# How an antibody fragment meets a small bacterial domain

The starting design is an antibody Fv that lays loops from both chains across its target, a gamma-butyrobetaine hydroxylase-like N-terminal domain-containing protein from Burkholderiaceae. Every structure and outcome here comes from computation, with no assay behind it.

Target sequence: MNVPDSVAIDAVSGTLSMRWPDGSAAQLPSAGLRAACLCAGCRKLKLDGLWSLSRADVKLLDARPTGYGLQLVFDDGHERGIFPWVYLERMAKGELD

Starting design: VH: QVQLVQSGAEVKKPGSSVKVSCKASGYTSTLAYDSWVRQAPGQGLEYLGYILPIFDATNYNEKFKGRVTITADKSTSTAYMELSSLRSEDTAVYYCARLDVDYDGDYSPFVWGQGTMVTVSS VL: DVVMTQSPLSLPVTLGQPASISCRSSQSLQSEVSHAEQNWFQQRPGQSPRRLIYKASNRDSGVPDRFSGSGSGTDFTLKISRVEAEDVGVYYCMQILQSLFTFGQGTKLEIK

In silico complex, binder last:
């Protein structure tokens, strides 16, 4: 499992930028991150077929580190999602199961 | 509200393997770390590793790499820890512990199973 | 490897008196994205551990307010303002770093 050594949010676009110790980097759009949230609420809505993106232009406001990933805060008021480091790495590589 | 129930006590001979199960019940998310910790009699807590079942992602304490295998069955909400090439010093209570990282978003519950005594004796 | 070192390892306390347990990690791994998450656990005799403190200073659900945690970087402290009989047990500091746990040796609290 690789953990980024730097994370930044582009304040204009809301894009999450990550860089790893091996020099690799990725930029993840805010709407893609919002759609990828796996918190209990988002999971339930997806399983019930009721999930939808709040807005196409939803923006990432904050990324709060934990010992196991990032808590992502969005401008639609959603902040319940913790994105594990392995999930962020797989999203950056385009590998989502 | 989440409960972890582990399989029963085991008595094993040196050189054999043991597989302990840990079933989660109650409301659980799939975004949780299923960790394994052991405690030898009269000793402290020793971490073995985890599985994050939604991604089938594991990580092991280096001390136990090569001997420990952690797996999960998402359909039954059950995690497993298998320890091979058992020695007498592997005699311990083995705990599973679950850290739910997406439970209500505000708070990450951390719950432990009841423990499974594994005795390795000749 | 990160090592968590507790002090003291044995803590006899008179009922109603305060108790303090220290924990030091061998390295501080706080960065912009790599954050060590420090916890305290209690294990009563014959029971599984339970979390008392998460993120260094937050009490877990149902934990009495006589328990408090503090510290940052490499130095952390658990305090019990007034020890009660049910506080007998072993106390462990722990950190989560990159999803891995590291435990201290434990501090056995006894009523003298």
């Amino acid at each position: 499992m690789n953990v980024p050594d730097s994370v930044a949010i582009d304040a204009v676009s809301g894009t999450l930028s990550m860089r790893w110790p091996d020099g690799s980097a990725a930029q993840l759009p805010s709407a893609g991150l919002r759609a990828a949230c796996l918190c209990a609420g988002c999971r339930k809505l997806k399983l019930d077929g009721l999930w939808s993106l709040s807005r196409a232009d939803v923006k990432l406001l904050d990324a709060r580190p934990t010992g196991y990933g990032l808590q992502l805060v969005f401008d639609d008021g959603h902040e319940r999602g913790i994105f594990p480091w392995v999930y962020l790495e797989r999203m950056a590589k385009g590998e989502l199961d | 509200q989440v409960q972890l129930v582990q399989s029963g006590a085991e008595v094993k001979k040196p050189g054999s393997s043991v597989k302990v199960s840990c079933k989660a019940s109650g409301y659980t998310s799939t975004l949780a770390y299923d960790s394994w910790v052991r405690q030898a009699p009269g000793q402290g807590l020793e971490y073995l590793g985890y599985i994050l079942p939604i991604f089938d992602a594991t990580n092991y304490n280096e001390k136990f790499k090569g001997r420990v295998t952690i797996t999960a069955d998402k359909s039954t909400s059950t995690a497993y820890m298998e320890l091979s090439s058992l020695r007498s010093e592997d005699t311990a209570v083995y705990y599973c512990a679950r850290l739910d990282v997406d439970y209500d978003g505000d708070y990450s519950p951390f719950v432990w199973g009841q423990g499974t005594m594994v005795t390795v004796s000749s | 490897d990160v090592v968590m070192t507790q002090s003291p390892l044995s803590l006899p306390v008179t009922l109603g008196q305060p108790a303090s347990i220290s924990c030091r990690s061998s390295q501080s791994l706080q960065s912009e994205v790599s954050h060590a998450e420090q916890n305290w656990f209690q294990q009563r005799p014959g029971q599984s551990p339970r979390r008392l403190i998460y993120k260094a200073s937050n009490r877990d659900s149902g934990v009495p307010d006589r328990f408090s945690g503090s510290g940052s970087g490499t130095d952390f402290t658990l305090k019990i303002s007034r020890v009660e009989a049910e506080d007998v047990g072993v106390y462990y500091c722990m950190q989560i770093l990159q999803s891995l746990f590291t435990f201290g040796q434990g501090t056995k609290l006894e009523i003298k």

Numbering runs sequentially along each chain. The heavy chain covers a hydrophobic patch of target L38, P84, V86 and Y87 and reaches target R43, R80 and R90. The light chain lies along the target's N-terminal stretch and hydrogen-bonds to the backbone of target G67. Both chains close around target Y68.

Each mutant is compared with the parent, the best design so far, and its replacements carry forward only if it ranks higher.

## The light-chain edge

What does light-chain E32L do, given that the glutamate only grazes target V7 and P65? It is predicted to diminish binding sharply. The mutant has no reliably modelled pose, and such faint original contacts don't explain the loss.

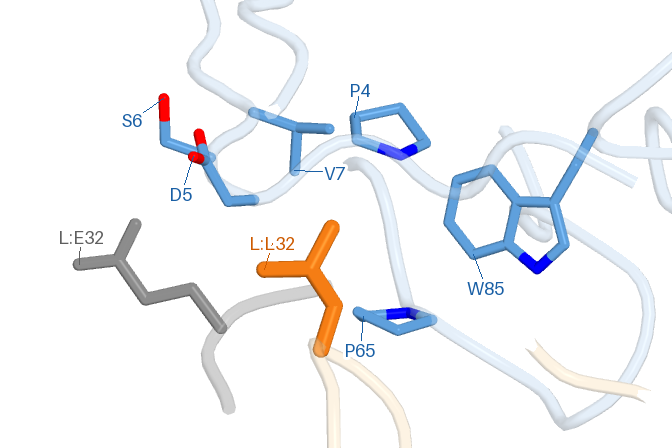
Light-chain E32L is shown near target V7 and P65, with the old side chain gray, the new one orange and target residues blue. In every panel, a dashed line is a polar contact in that particular model; the text follows the consensus of the predictions, so the two can differ.

How does light-chain E37D fare, shortening a side chain that hydrogen-bonds to the target G67 backbone and rests against target Y68? It ranks about level, and the parent stays. Aspartate only brushes both residues, and light-chain H35 loses its backbone bond to target G67, suggesting that these particular bonds are dispensable.

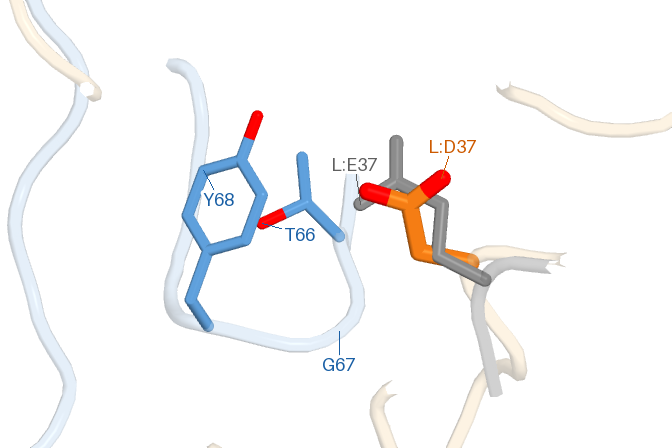
Light-chain E37D is shown beside target T66, G67 and Y68.

## The hydrophobic patch and its rim

What happens when heavy-chain T30S, F55S and L99R join light-chain S99G? In the parent, the threonine hydrogen-bonds to target R43, the phenylalanine covers target L38, V86 and Y87, the leucine meets target Y68, and the serine's backbone bonds to target G67. The mutant ranks lower and cannot be placed with confidence. Lost hydrophobic packing is a plausible cause, but no single replacement can be blamed.

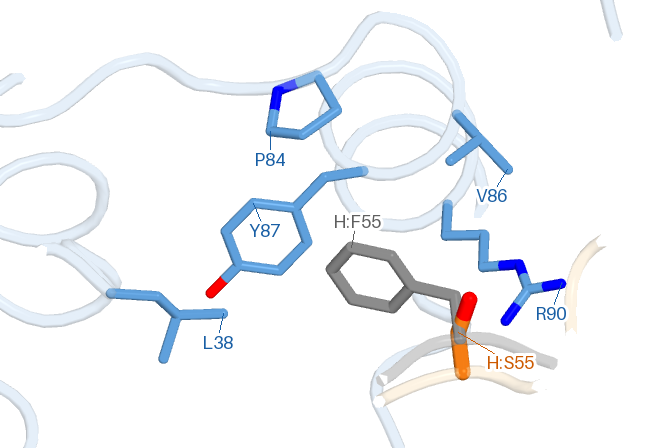
Heavy-chain F55S is overlaid on the parent's pose near target L38, V86 and Y87.

What about heavy-chain L31R, where leucine sits against target L38? This replacement is expected to hurt. Arginine hydrogen-bonds to the target L38 backbone but presses against target R43, another positive charge. Heavy-chain Y103 gains contacts, while heavy-chain T30 and Y33 lose hydrogen bonds and heavy-chain L52 leaves target P84. Repulsion and rearrangement probably outweigh the gains.

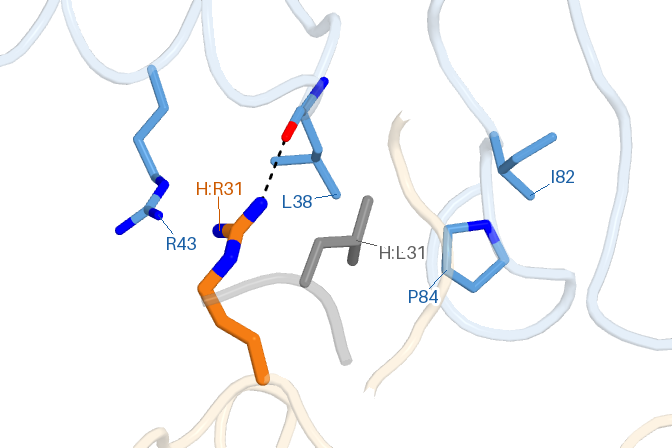
Heavy-chain L31R is shown with target L38, R43, I82 and P84.

How does heavy-chain F55W do, enlarging the ring that covers target L38, V86 and Y87? The calculation strongly disfavors it. No dependable pose emerges, though one possibility is that tryptophan is too bulky for this spot.

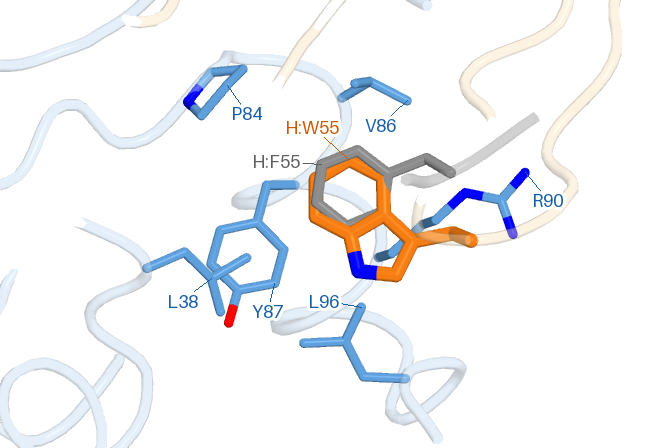
Heavy-chain F55W is shown among target L38, V86, Y87 and R90.

And heavy-chain L52H, at a leucine that leans on target P84? The mutant is a much poorer predicted binder, with an uncertain placement. A polar imidazole may be a poor substitute for leucine against proline's hydrocarbon ring.

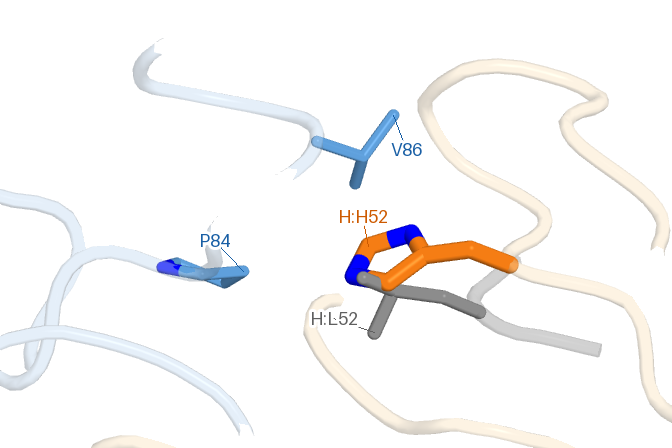
Heavy-chain L52H is shown beside target P84 and V86.

## Around target G67 and Y68

What comes of light-chain Q98I, where glutamine touches target V3 and shares a backbone hydrogen bond with target G67? It is predicted to diminish binding. Isoleucine still touches target V3, but both it and light-chain S99 lose their backbone bonds to target G67. A side chain that branches close to the main chain may bend the loop out of register.

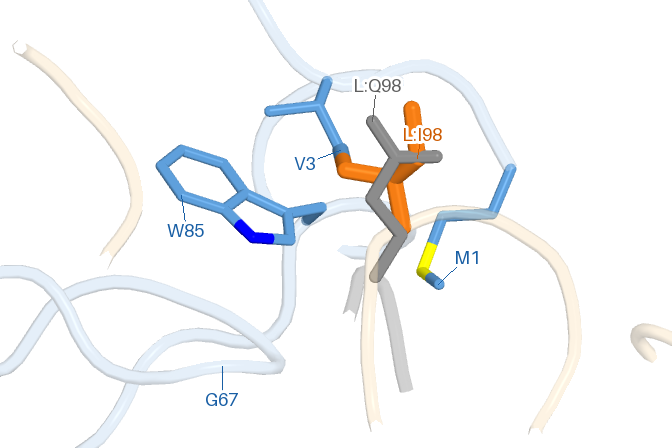
Light-chain Q98I is shown with target V3, G67 and W85.

Where does light-chain H35E land, given that histidine lies against target P65 and T66 and pairs backbones with target G67? It ranks far lower, and its pose is unresolved. Losing the ring or adding a charge near light-chain E32 and E37 could be costly in this parent.

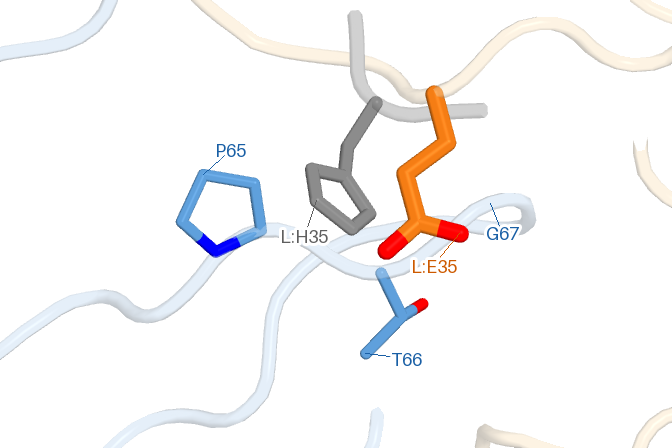
Light-chain H35E is shown beside target P65, T66 and G67.

What does light-chain E37I do to a position that hydrogen-bonds to target G67 and contacts target Y68? The calculation disfavors it. Isoleucine only skims target M1, G67 and Y68, and the binder shifts. The heavy chain gains contacts with target V86 and C39 but gives up others with target R43, L38 and Y68. A branched, nonpolar residue here seems to unsettle the wider fit.

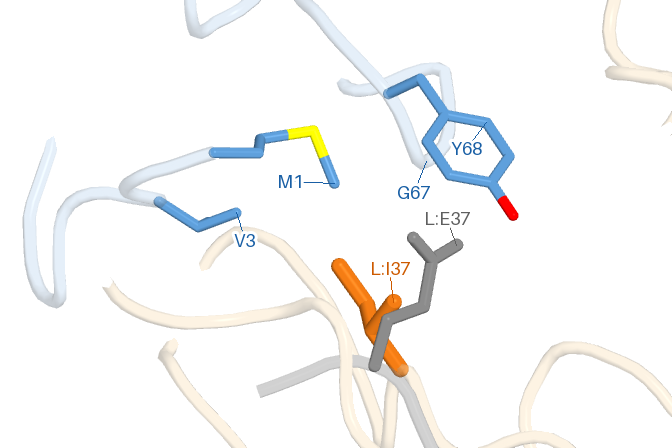
Light-chain E37I is shown near target M1, G67 and Y68, with the parent overlaid on the mutant's pose.

How do heavy-chain Y27W and F55Y combine with light-chain E37Y and Q98V? The original tyrosine has no steady target contact, the phenylalanine covers the hydrophobic patch, and the glutamate and glutamine both bond to target G67. Together the replacements are expected to hurt badly. Crowding is possible, but without a trustworthy pose their effects can't be separated.

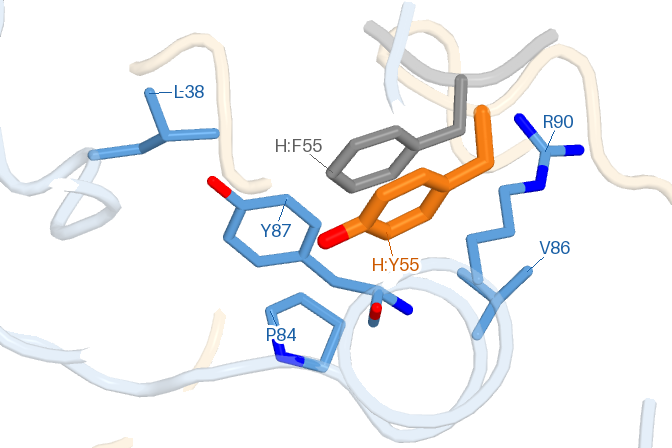
Heavy-chain F55Y is overlaid on the parent's pose near target L38, V86 and Y87.

What is the effect of light-chain S99V, where serine meets target G67 through a backbone hydrogen bond? Predicted binding diminishes steeply, and no clear pose remains. As at the neighboring position, branching near the backbone may distort the loop.

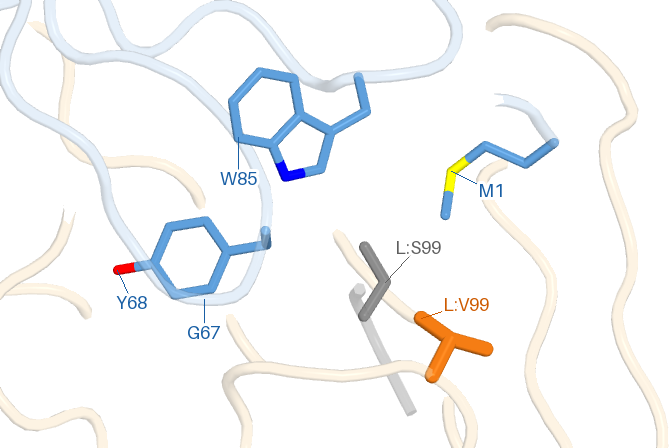
Light-chain S99V is overlaid on the parent's pose near target G67, Y68 and W85.

What about heavy-chain Y33W, whose tyrosine rests on target Y68 and hydrogen-bonds to its backbone? The ranking is essentially unchanged, so the starting design remains the parent. Tryptophan drops the hydrogen bond but touches target Y68 and P84, while heavy-chain D104 gains a salt bridge to target R80. The gains and the loss may cancel.

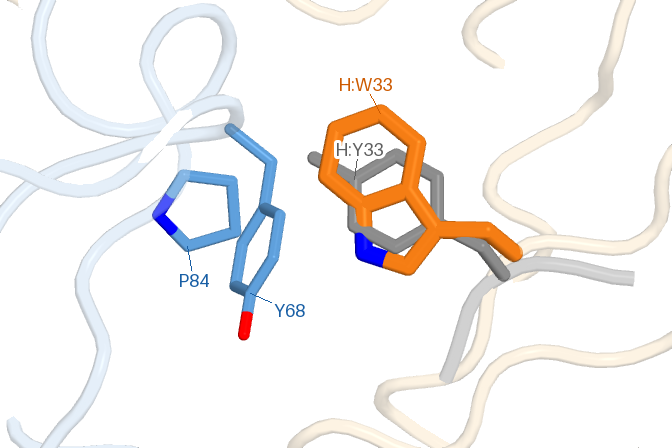
Heavy-chain Y33W is shown with target Y68 and P84.

How does light-chain S99D fare, replacing the serine whose backbone bonds to target G67? It is predicted to boost binding, and this mutant becomes the parent. Aspartate keeps the backbone bond, and heavy-chain G105 gains one with target R80. Aspartate may favor a suitable loop shape, although its own contacts don't explain the improvement.

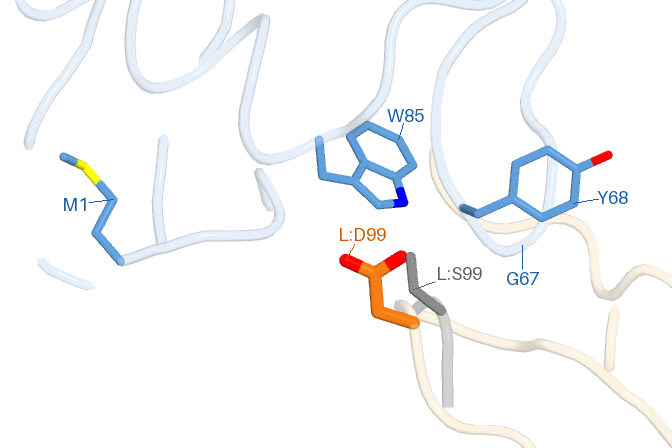
Light-chain S99D is shown near target G67, Y68 and W85.

## The target's arginines and N-terminal strand

What follows from heavy-chain T30D, where threonine touches and hydrogen-bonds to target R43? The mutant ranks about the same and is not kept. Aspartate forms a salt bridge with that arginine, but the cost of stripping water from the charges may offset the attraction.

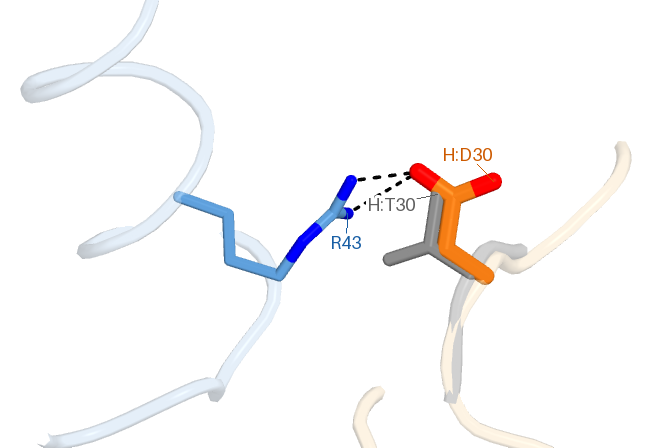
Heavy-chain T30D is shown beside target R43.

What if heavy-chain F55D accompanies light-chain S31E, V33M and Q98A? In this parent, the phenylalanine covers target V86 and Y87, the serine has no steady contact, the valine lies along target D5, S6, V7 and W85, and the glutamine meets target V3 and G67. The result is a much poorer predicted binder with no settled pose. A charge on the hydrophobic patch is one suspect, though any of the replacements could contribute.

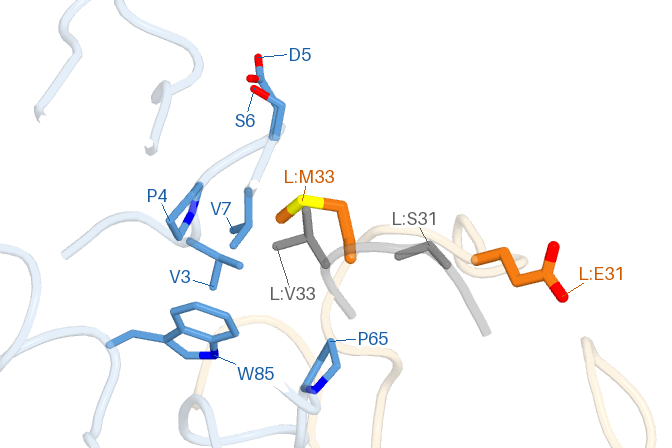
Light-chain V33M and S31E are shown near target D5, S6, V7 and W85.

How do heavy-chain Y103G and D104G fare alongside light-chain E32S and H35E? Beforehand, the tyrosine grazes target R80 and the aspartate forms a salt bridge with it. The glutamate brushes target V7 and P65, while the histidine touches target P65 and bonds to target G67. The calculation favors this mutant, and all four replacements carry forward.

Both glycines hydrogen-bond to target R80 through their backbones, although heavy-chain G105 no longer does. Light-chain S32 skims target D5, and light-chain E35 keeps the histidine's contacts. Heavy-chain F55 gains packing against target P84, and heavy-chain D102 against target A40. Light-chain H35E ranks far lower on its own in the starting design, so context matters. Removing the nearby glutamate may make room for its charge, or a more flexible heavy-chain loop may compensate, but neither idea is tested separately.

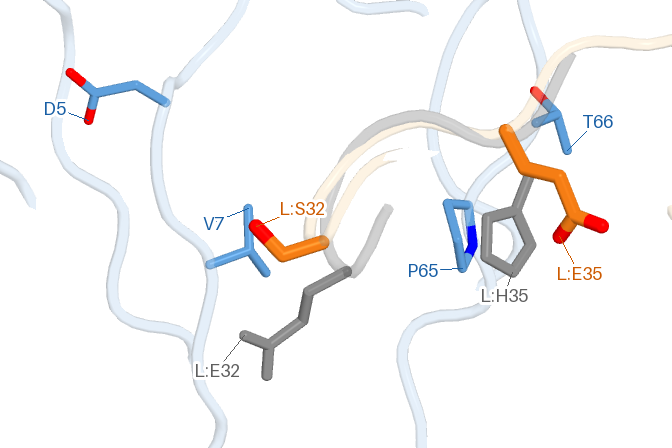
Light-chain H35E and E32S are shown with target D5, V7, P65 and T66.

What does light-chain E37D do in this parent, where glutamate rests against target Y68 without bonding to target G67? It is expected to help, and it is kept. Aspartate only brushes target T66 and Y68, light-chain V33 leaves target S6, and light-chain E35 loses its backbone bond to target G67. These losses don't explain the gain. Since the same replacement is neutral in the starting design, the shorter side chain may suit the remodelled loop.

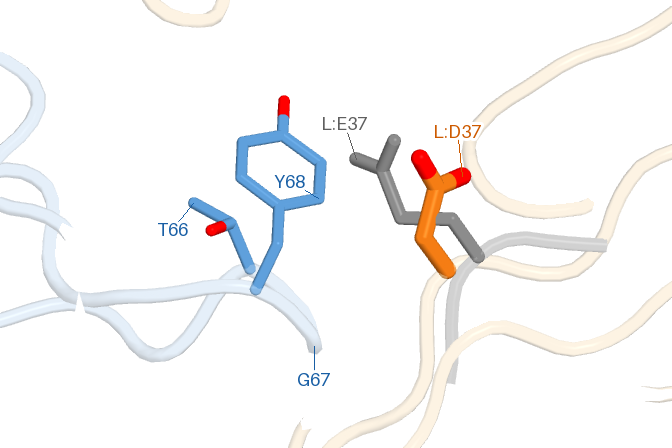
Light-chain E37D is shown next to target T66, G67 and Y68.

## What this target wants from a binder

The best design carries heavy-chain Y103G and D104G with light-chain E32S, H35E, E37D and S99D. It ranks far higher than the start, and its interface is confidently predicted.

Final design: VH: QVQLVQSGAEVKKPGSSVKVSCKASGYTSTLAYDSWVRQAPGQGLEYLGYILPIFDATNYNEKFKGRVTITADKSTSTAYMELSSLRSEDTAVYYCARLDVDGGGDYSPFVWGQGTMVTVSS VL: DVVMTQSPLSLPVTLGQPASISCRSSQSLQSSVSEADQNWFQQRPGQSPRRLIYKASNRDSGVPDRFSGSGSGTDFTLKISRVEAEDVGVYYCMQILQDLFTFGQGTKLEIK

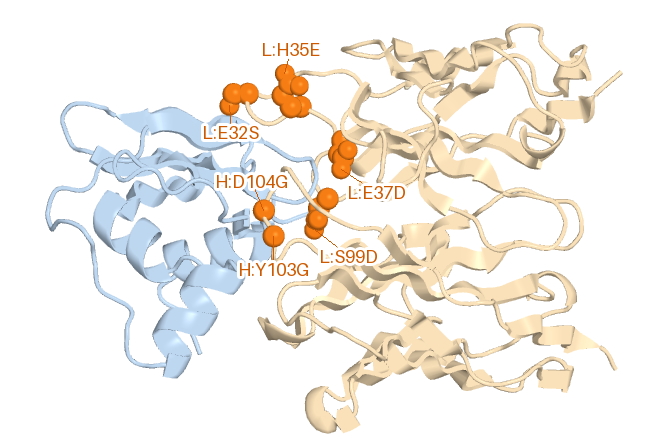
The final complex is shown with the target pale blue, the binder pale orange and the side chains that differ from the start as orange spheres.

The predictions favor nonpolar cover over target L38, P84, V86 and Y87, supplied by heavy-chain L31, L52, F55 and A57. Arginine, histidine and tryptophan, respectively, are disfavored at the first three positions. Target Y68 stays enclosed by heavy-chain L99 and V101, light-chain I96 and an aromatic residue at heavy-chain 33, while light-chain V33 covers the target's N-terminal strand.

At target G67, the predictions favor keeping the backbone bonds from light-chain 98 and 99. Glutamine and aspartate suit those positions, whereas isoleucine at 98 and valine at 99 rank lower. Light-chain 37 does best with a short acidic side chain in the final setting, and isoleucine is disfavored there in the starting one.

Around the edges, glycines at heavy-chain 103 and 104 are favored as a package with light-chain S32 and E35, while leucine at light-chain 32 or a lone H35E in that chain is strongly disfavored. Target R43 accepts either threonine or aspartate at heavy-chain 30, and the added salt bridge brings no predicted gain in binding.